The target is a transmembrane protein from Methylomonas.

Target sequence: MPAKQSFRIRKPGLPGPAKGPRRGWLLGWLLSGIVCATEQHQFSEHELKAAFLYNFAYFASWPDDDIHANFNICSYSASPVTPVLARLVDGERLHNRPFRLIVDPGSDRLSECQILFIPLQQERITAAALEQIKPYPVLTVSDIPDFEQRGGMIRLASEGRRIVPVIQMRNVSNGNLRISSKLLRSSHLVE

Starting minibinder: MNVFEEIFSDFFKEKNYKNFWDYFDEEAQDKIFEAYNKKTEEEKEEFFKEFKEFLKKMREYILKQ

Predicted complex (target, then binder):
């Protein structure tokens, strides 16, 4: 039945009605299976996102009274970015502060973060997490669509195969943080 | 010369870029993907070390601007 219409040329960029593999749709899923090759190419995407997260430590400034023994980057194990980020920060220091990756922080630990990455795979916690960290200078970063419109500071947007930071400067300032002009020049700034 | 050194060298040959991040486009990303996909599992650990070095060099360059 399904084969009848899906004939000739299916633009691969349009995964049909994603909801469902009820089609498991078995055949549509064969194309999705081929997405494995696309996911193979995502190696750079996850590495680029992790690289941005790691480098934001060097291109943002926290208040002088934000005192922590480590520079804490918080992330979630549901994201493929997290294991790459762990490898990037392992053994590294921001000046004399060791980096520390905190994986799957409970809500009571979010204030310890200097950088909090809320990945797409954890989208449902976004509102609660952003509310919880409001009194603290936590740089919030996400690959969730519209993150910066939800009160987030930086969205890591995919533009083609590039990762581009989209920075809501008002949210950054309201969080008592500053971002170096050297990062701003390569970012999309929004109001 | 590894793929990251090529990308960085090409950046310096290309004039008129405002900063390195503007140069790091789909073509540069494709070069990295292609280089990675040719690596054996044993070689992937060295590739990651090269990636870390590339990030450090890129950061140092940008911060000195």
């Amino acid at each position: 039945m399904p084969a009848k219409q899906s004939f000739r040329i299916r633009k691969p960029g349009l995964p049909g009605p994603a909801k469902g593999p009820r089609r498991g749709w078995l055949l549509g899923w064969l194309l999705s299976g081929i997405v494995c090759a696309t996911e193979q190419h995502q190696f750079s995407e996850h590495e680029l996102k992790a690289a941005f997260l790691y480098n934001f430590a060097y291109f943002a400034s926290w208040p002088d009274d934000d005192i922590h023994a480590n520079f804490n980057i918080c992330s979630y194990s549901a994201s493929p970015v997290t294991p790459v980020l762990a490898r990037l920060v392992d053994g590294e220091r921001l000046h004399n502060r060791p980096f520390r990756l905190i994986v799957d922080p409970g809500s009571d630990r979010l204030s310890e973060c200097q950088i909090l990455f809320i990945p797409l795979q954890q989208e449902r916690i976004t509102a609660a997490a952003l509310e919880q960290i409001k009194p603290y200078p936590v740089l919030t970063v996400s690959d969730i669509p519209d993150f910066e419109q939800r009160g987030g500071m930086i969205r890591l947007a995919s533009e083609g195969r590039r990762i581009v930071p989209v920075i809501q400067m008002r949210n950054v300032s309201n969080g008592n943080l500053r971002i170096s002009s050297k990062l701003l020049r390569s970012s999309h700034l929004v109001e | 010369m590894n793929v990251f050194e090529e990308i960085f060298s090409d950046f310096f040959k290309e004039k008129n870029y405002k900063n390195f991040w503007d140069y790091f486009d789909e073509e540069a990303q494709d070069k990295i993907f292609e280089a990675y996909n040719k690596k054996t599992e044993e070689e992937k650990e060295e590739f990651f070390k090269e990636f870390k070095e590339f990030l450090k060099k890129m950061r140092e360059y940008i911060l000195k601007q």

Every structure here was predicted and every binding outcome inferred from those predictions; nothing was measured.

The first mutant was N19G/I62E. Asn19, in the binder's loop, had grazed the target's Arg185 and Ser186, while Ile62 in helix 3 had rested on target Phe59. By prediction, this variant should bind more tightly than the starting design, and it became the parent sequence. Gly19 still brushed target Ser186, Glu62 kept the Phe59 contact, and binder Phe33 reached target Gln40. These small changes did not clearly explain the gain.

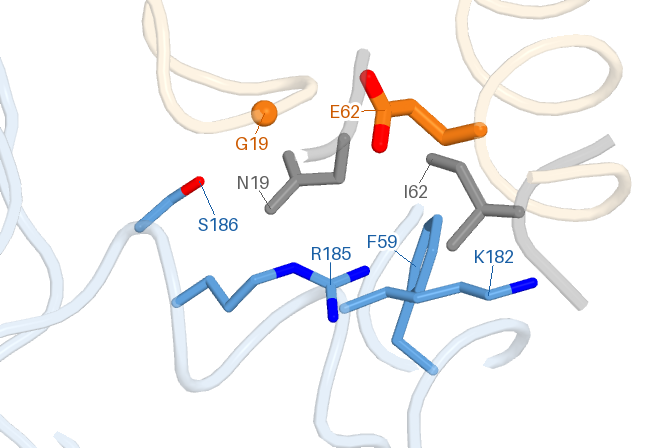
I62E and N19G with target Phe59, Lys182, Arg185 and Ser186, showing old side chains in gray, new ones in orange and target residues in blue. Here and below, any dashes link polar atoms that lie close in one sampled model; the discussion ignores those that don't recur across predictions.

In K18F/D30T/F47I/E62M, binder Lys18 had skimmed target Arg185, and Asp30 in helix 2 had formed a salt bridge with target Arg161. Binder Phe47 and Glu62 had touched target Phe43 and Phe59, respectively. Under these edits, predicted affinity moved downward. Met62 stayed on target Phe59, but Thr30 lost the bridge, and Phe18 and Ile47 made no lasting contact. Losing a charge pair and an aromatic contact probably contributed.

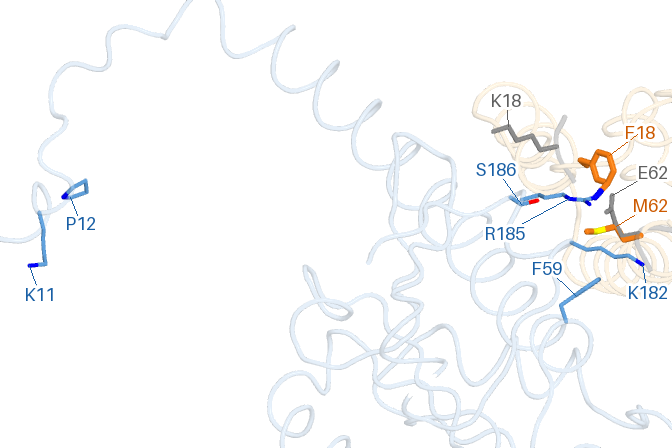
E62M and K18F with target Lys11, Pro12, Phe59, Lys182, Arg185 and Ser186.

Next came W21F/D22T/L55T/R59F. In the binder's loop, Trp21 had lain against target Phe52, Phe56, Leu183 and Ser186, and Asp22 had paired with target Arg162. In helix 3, Leu55 had touched target Ala51 and Leu88, while Arg59 had met target Tyr54, Asn55, Tyr58 and Phe59. The combination made for a far worse predicted binder. The pose shifted, and although Phe21 and the binder's new Phe59 found aromatic partners, Thr22 lost the salt bridge and Thr55 moved to target Tyr54. Small, polar threonine was probably a poor substitute for leucine on that hydrophobic patch.

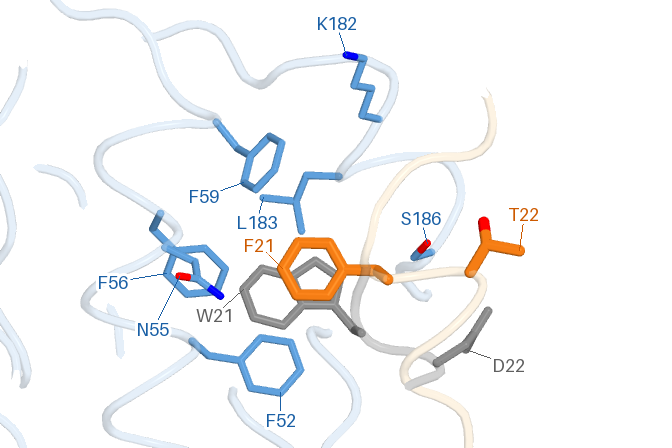
W21F and D22T with target Phe52, Asn55, Phe56, Phe59, Lys182, Leu183 and Ser186.

G19D/D22S/E62D/K64L replaced binder Asp22, the partner of target Arg162, and Glu62, which lay on target Phe59. Gly19 and Lys64 had only grazed target Ser186 and Lys182, respectively. The set was predicted to be detrimental relative to the parent sequence. Asp19 bridged to target Arg185 and Asp62 kept its packing, but Ser22 lost its charge pair and the binder shifted. The new bridge apparently could not repay those changes.

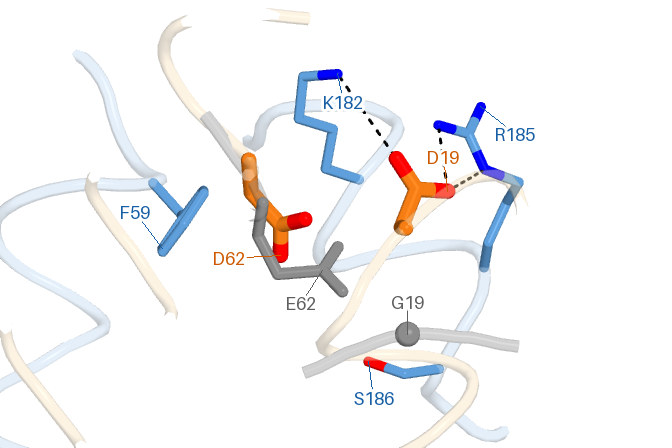
E62D and G19D with target Phe59, Lys182, Arg185 and Ser186.

Before F4M/F20N/E26S/L63I, binder Phe4 had no steady partner, Phe20 touched target Asn55, Glu26 bridged to target Arg161, and Leu63 met target Tyr58, Phe59 and Lys182. This variant was expected to bind far less tightly than the parent sequence. In a shifted pose, Asn20 met target Phe59, Ser26 met target Arg162, and Ile63 met target Tyr58 and His95. Binder positions 26, 29 and 30 all lost interactions with target Arg161, a plausible source of the decline.

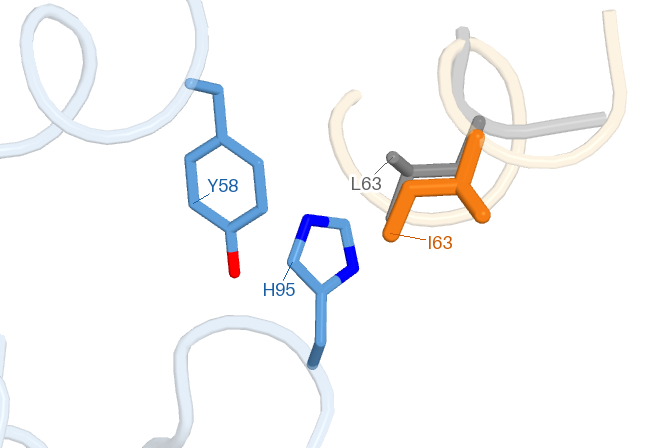
L63I with target Tyr58 and His95, the old binder overlaid on the new pose.

W21S/L63F exchanged the binder tryptophan that covered target Phe52, Phe56, Leu183 and Ser186, and the leucine beside target Tyr58 and Phe59. Under this pair, computed affinity fell. Ser21 still touched target Phe52 and made hydrogen bonds with target Arg162 and Ser186, while Phe63 lay against target Tyr58, Phe59 and Lys182. In this sequence, those contacts may not have made up for the tryptophan's broad packing.

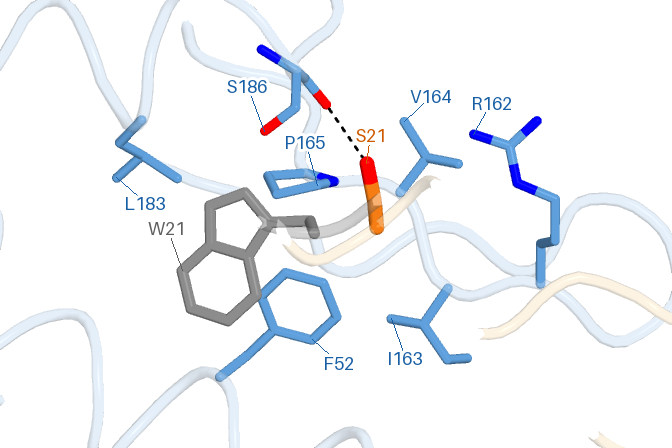
W21S with target Phe52, Arg162, Ile163, Val164, Pro165, Leu183 and Ser186.

Y17K/F20L/W21S/M58F changed that tryptophan again, along with binder Phe20, which had touched target Asn55, and Tyr17 and Met58, which had no stable contacts. These edits made for a better predicted binder and were carried forward. Leu20 packed against target Ala51, Phe52 and Asn55, Ser21 hydrogen-bonded to the backbone of target Ile163, and Phe58 lightly touched target Asn55 and Phe59. Serine had now appeared in both a loss and a gain, perhaps working here because the neighboring leucine took over some hydrophobic packing.

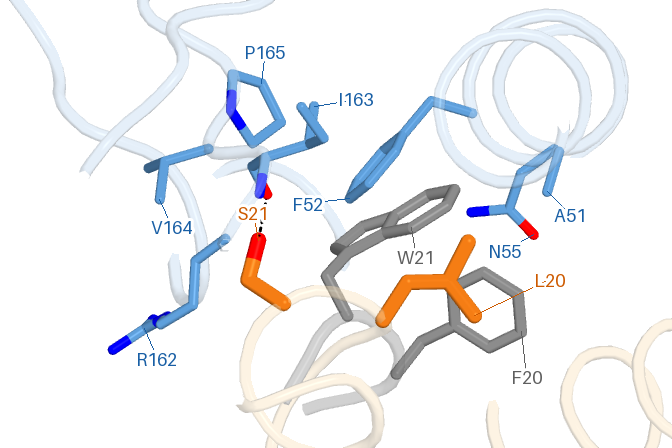
W21S and F20L with target Ala51, Phe52, Asn55, Arg162, Ile163, Val164 and Pro165.

In Q29L/Y36S/F54L/L63F, binder Gln29 had touched target Leu48 and Arg161, Tyr36 had leaned on target Phe43, and Leu63 had met target Phe59 and Lys182; Phe54 had no steady partner. The set was predicted to be beneficial and entered the parent sequence. Leu29 gave up a hydrogen bond but added packing on target Arg162, Ser36 bonded to the backbone of target Phe43, and Phe63 covered target Tyr58 and Phe59. Binder Phe33 also reached target Phe43, so the smaller residue at 36 may have let helix 2 fit more closely.

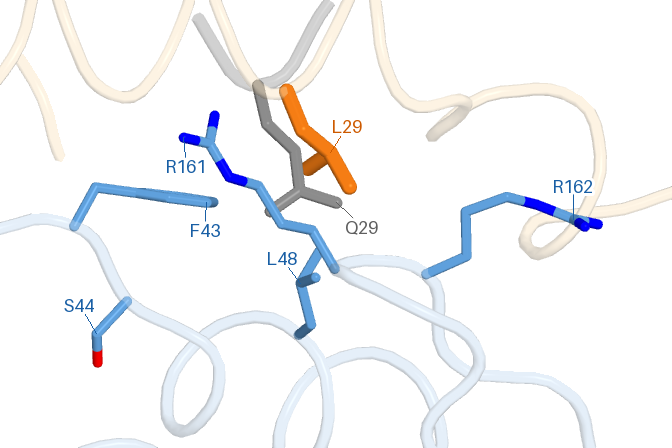
Q29L with target Phe43, Ser44, Leu48, Arg161 and Arg162.

D25Y/D30Q/I32M/E62K followed. Binder Asp25 had grazed target Arg162, Asp30 had paired with target Arg161, Ile32 had touched target Phe43, and Glu62 had met target Phe59 and Lys182. The mutant was expected to bind much less tightly than the parent sequence. It could not be placed reliably, leaving its contacts unknown. Removing three acids near positively charged target residues, while adding a lysine, may have spoiled the charge match.

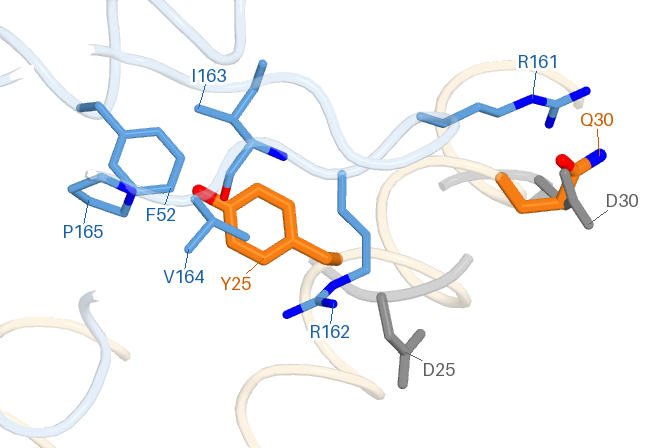
D30Q and D25Y laid onto the parent's pose, with target Phe52 and Arg161 through Pro165.

F51L/K52I/R59Y/E62Y lay entirely in helix 3. Binder Phe51 had spanned target Phe43, Glu47, Ala51 and Leu88, and Lys52 had bridged to target Glu92 while bonding to the target backbone at Arg87, Leu88 and Asp90. Arg59 and Glu62 had rested on target Tyr58 and Phe59, respectively. Under these edits, predicted affinity dropped sharply, and no dependable pose emerged. An isoleucine side chain cannot supply lysine's polar bonds, which was one possible cause.

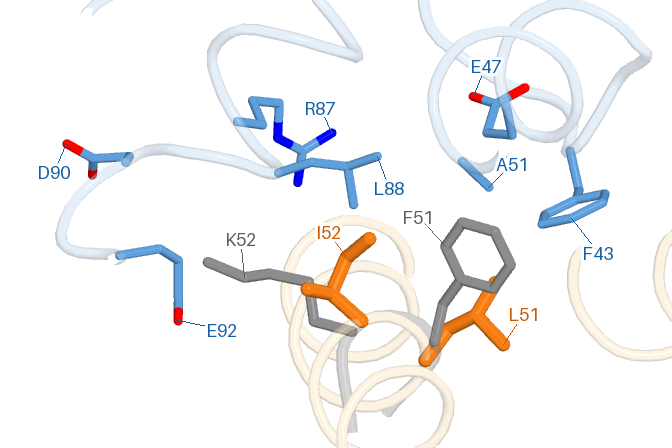
K52I and F51L laid onto the parent's pose, with target Phe43, Glu47, Ala51, Arg87, Leu88, Asp90 and Glu92.

Before L20M/D30E/N37T/E41P, binder Leu20 touched target Phe52 and Asn55, Asp30 bridged to target Arg161, and Asn37 and Glu41 skimmed target Gln42 and Gln40. The edits made for a much worse modelled binder. Met20 retained only target Asn55, and Glu30 scarcely touched target Arg161. Glutamate kept the charge yet lost the bridge, suggesting that side-chain length mattered too.

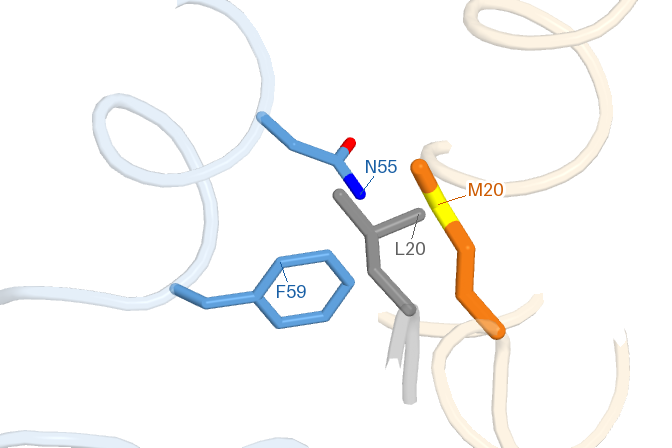
L20M with target Asn55 and Phe59, the old binder overlaid on the new pose.

In E45F/F48Y/L55Y/Q65K, binder Glu45 had paired with target Arg87, Phe48 had covered target Val84, Arg87 and Leu88, Leu55 had touched target Ala51 and Leu88, and Gln65 had bonded through its backbone to target Lys182. The combination was predicted to be strongly detrimental. No trustworthy pose was available to explain it, but the larger, more polar tyrosines may have fitted poorly around target Leu88.

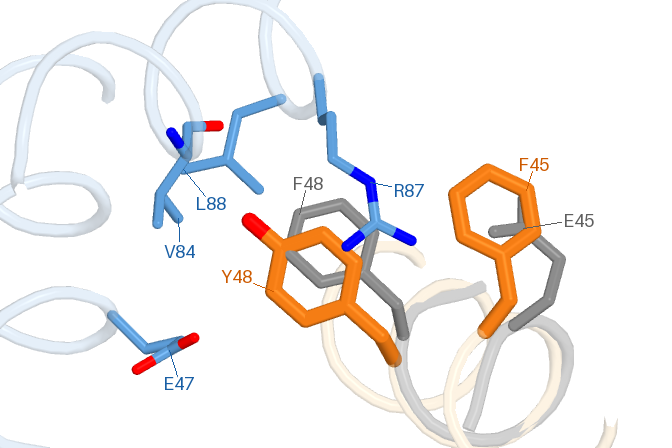
F48Y and E45F laid onto the parent's pose, with target Glu47, Val84, Arg87 and Leu88.

S21W/S36Y/E62I/F63L restored four starting residues. Binder Ser21 and Ser36 had bonded to the target backbone at Ile163 and Phe43, while Glu62 and Phe63 had shared target Phe59. The variant was expected to bind far more weakly than the parent sequence. Both serines' hydrogen bonds vanished, and Trp21 settled on target Ala51, Phe52 and Asn55 as binder Leu20 lost its contacts there. The tryptophan and leucine seemed to compete for one surface.

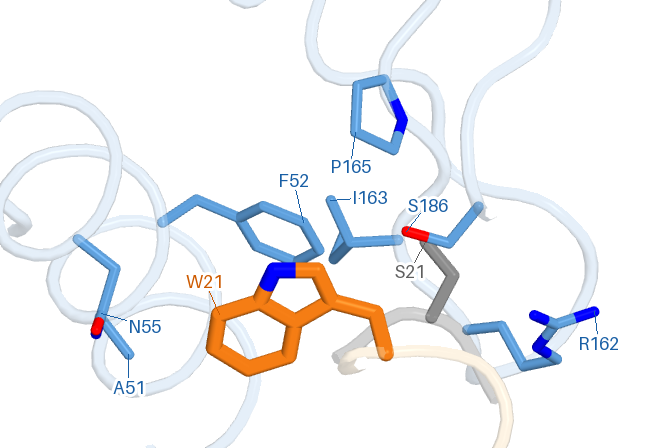
S21W with target Ala51, Phe52, Asn55, Arg162, Ile163, Pro165 and Ser186.

S9E/F12K altered two residues in the binder's helix 1, neither in steady contact with the target. Under this pair, computed affinity moved upward, and the mutant became the parent sequence. Glu9 and Lys12 made no lasting contact either, but binder Phe4 reached target Phe43 and Asp22 regained a bridge to target Arg162. The effect was presumably indirect, by a route the contacts did not reveal.

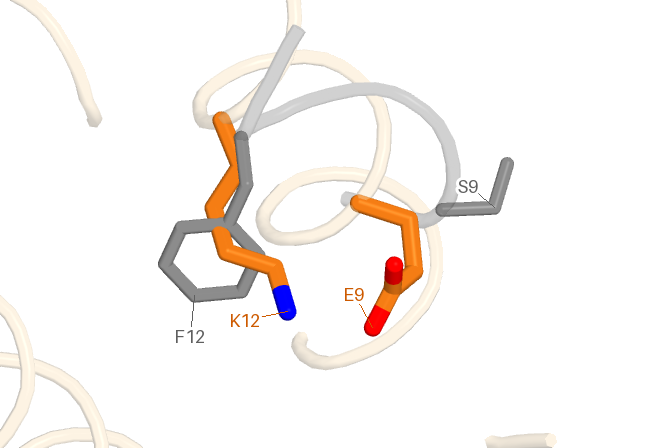
S9E and F12K, the old binder overlaid on the new pose, with no target residue near enough to draw.

In I32E/N37F/F47M/F63Y, binder Ile32 and Phe47 had both pressed on target Phe43, Asn37 had brushed target Gln42, and Phe63 had covered target Tyr58 and Phe59. These edits made for a far poorer predicted binder, with no reliable placement. Putting a charge beside target Phe43 while removing a neighboring ring may have disrupted that hydrophobic cluster.

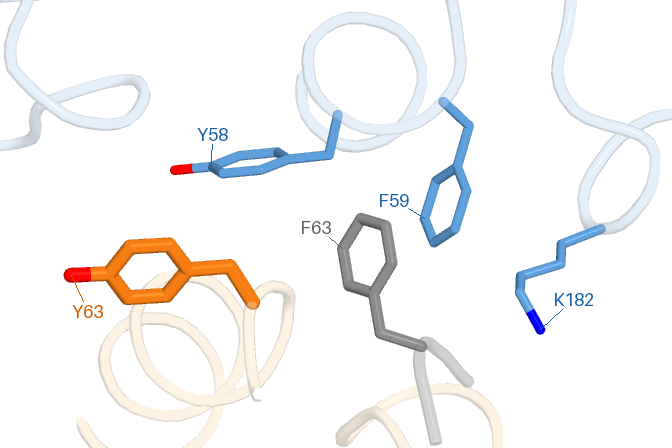
F63Y laid onto the parent's pose, with target Tyr58, Phe59 and Lys182.

E45W/F48D replaced the binder glutamate paired with target Arg87 and the ring lying across target Val84, Arg87 and Leu88. Relative to the parent sequence, it was predicted to be highly detrimental. Trp45 found no steady partner, while Asp48 bridged to target Arg87 and hydrogen-bonded to target His41. Those polar contacts apparently could not replace the lost hydrophobic packing.

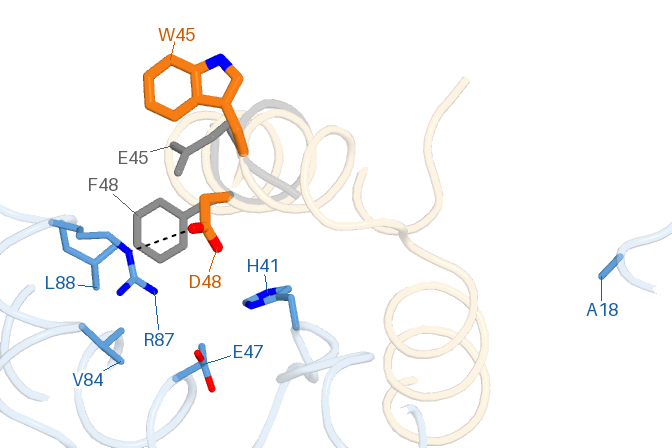
F48D and E45W with target Ala18, His41, Glu47, Val84, Arg87 and Leu88.

The best design overall carried S9E/F12K/Y17K/N19G/F20L/W21S/Q29L/Y36S/F54L/M58F/I62E/L63F. It had a confidently modelled interface and was predicted to bind far better than the start.

Final sequence: MNVFEEIFEDFKKEKNKKGLSDYFDEEALDKIFEASNKKTEEEKEEFFKEFKELLKKFREYEFKQ

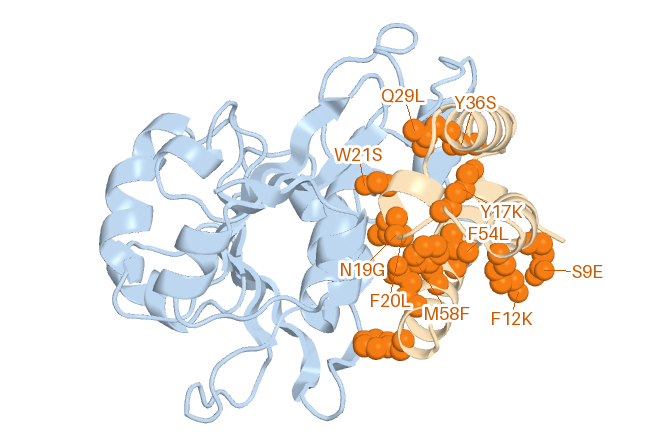
The final complex, with the target pale blue, the binder pale orange and side chains that differ from the start as orange spheres.

Because edits always came in groups, preferences at single positions remain inferences. The predictions favored hydrophobic binder residues Phe48, Phe51 and Leu55 around target Leu88, flanked by salt bridges from Glu45 to target Arg87 and from Lys52 to target Glu92. They also favored surrounding target Phe43 with binder Ile32, Phe33 and Phe47, with a small Ser36 to bond to its backbone, and placing binder Arg59, Glu62 and Phe63 against the target's Tyr58 and Phe59 patch.

In the binder's loop, they favored a hydrophobic Leu20 together with a small, hydrogen-bonding Ser21, and nearby acids, with Asp22 facing target Arg162 and Glu26 and Asp30 facing target Arg161. They disfavored mutants that stripped those acids, lengthened Asp30, put tryptophan beside Leu20, or introduced polar groups at binder positions 32, 48 and 55.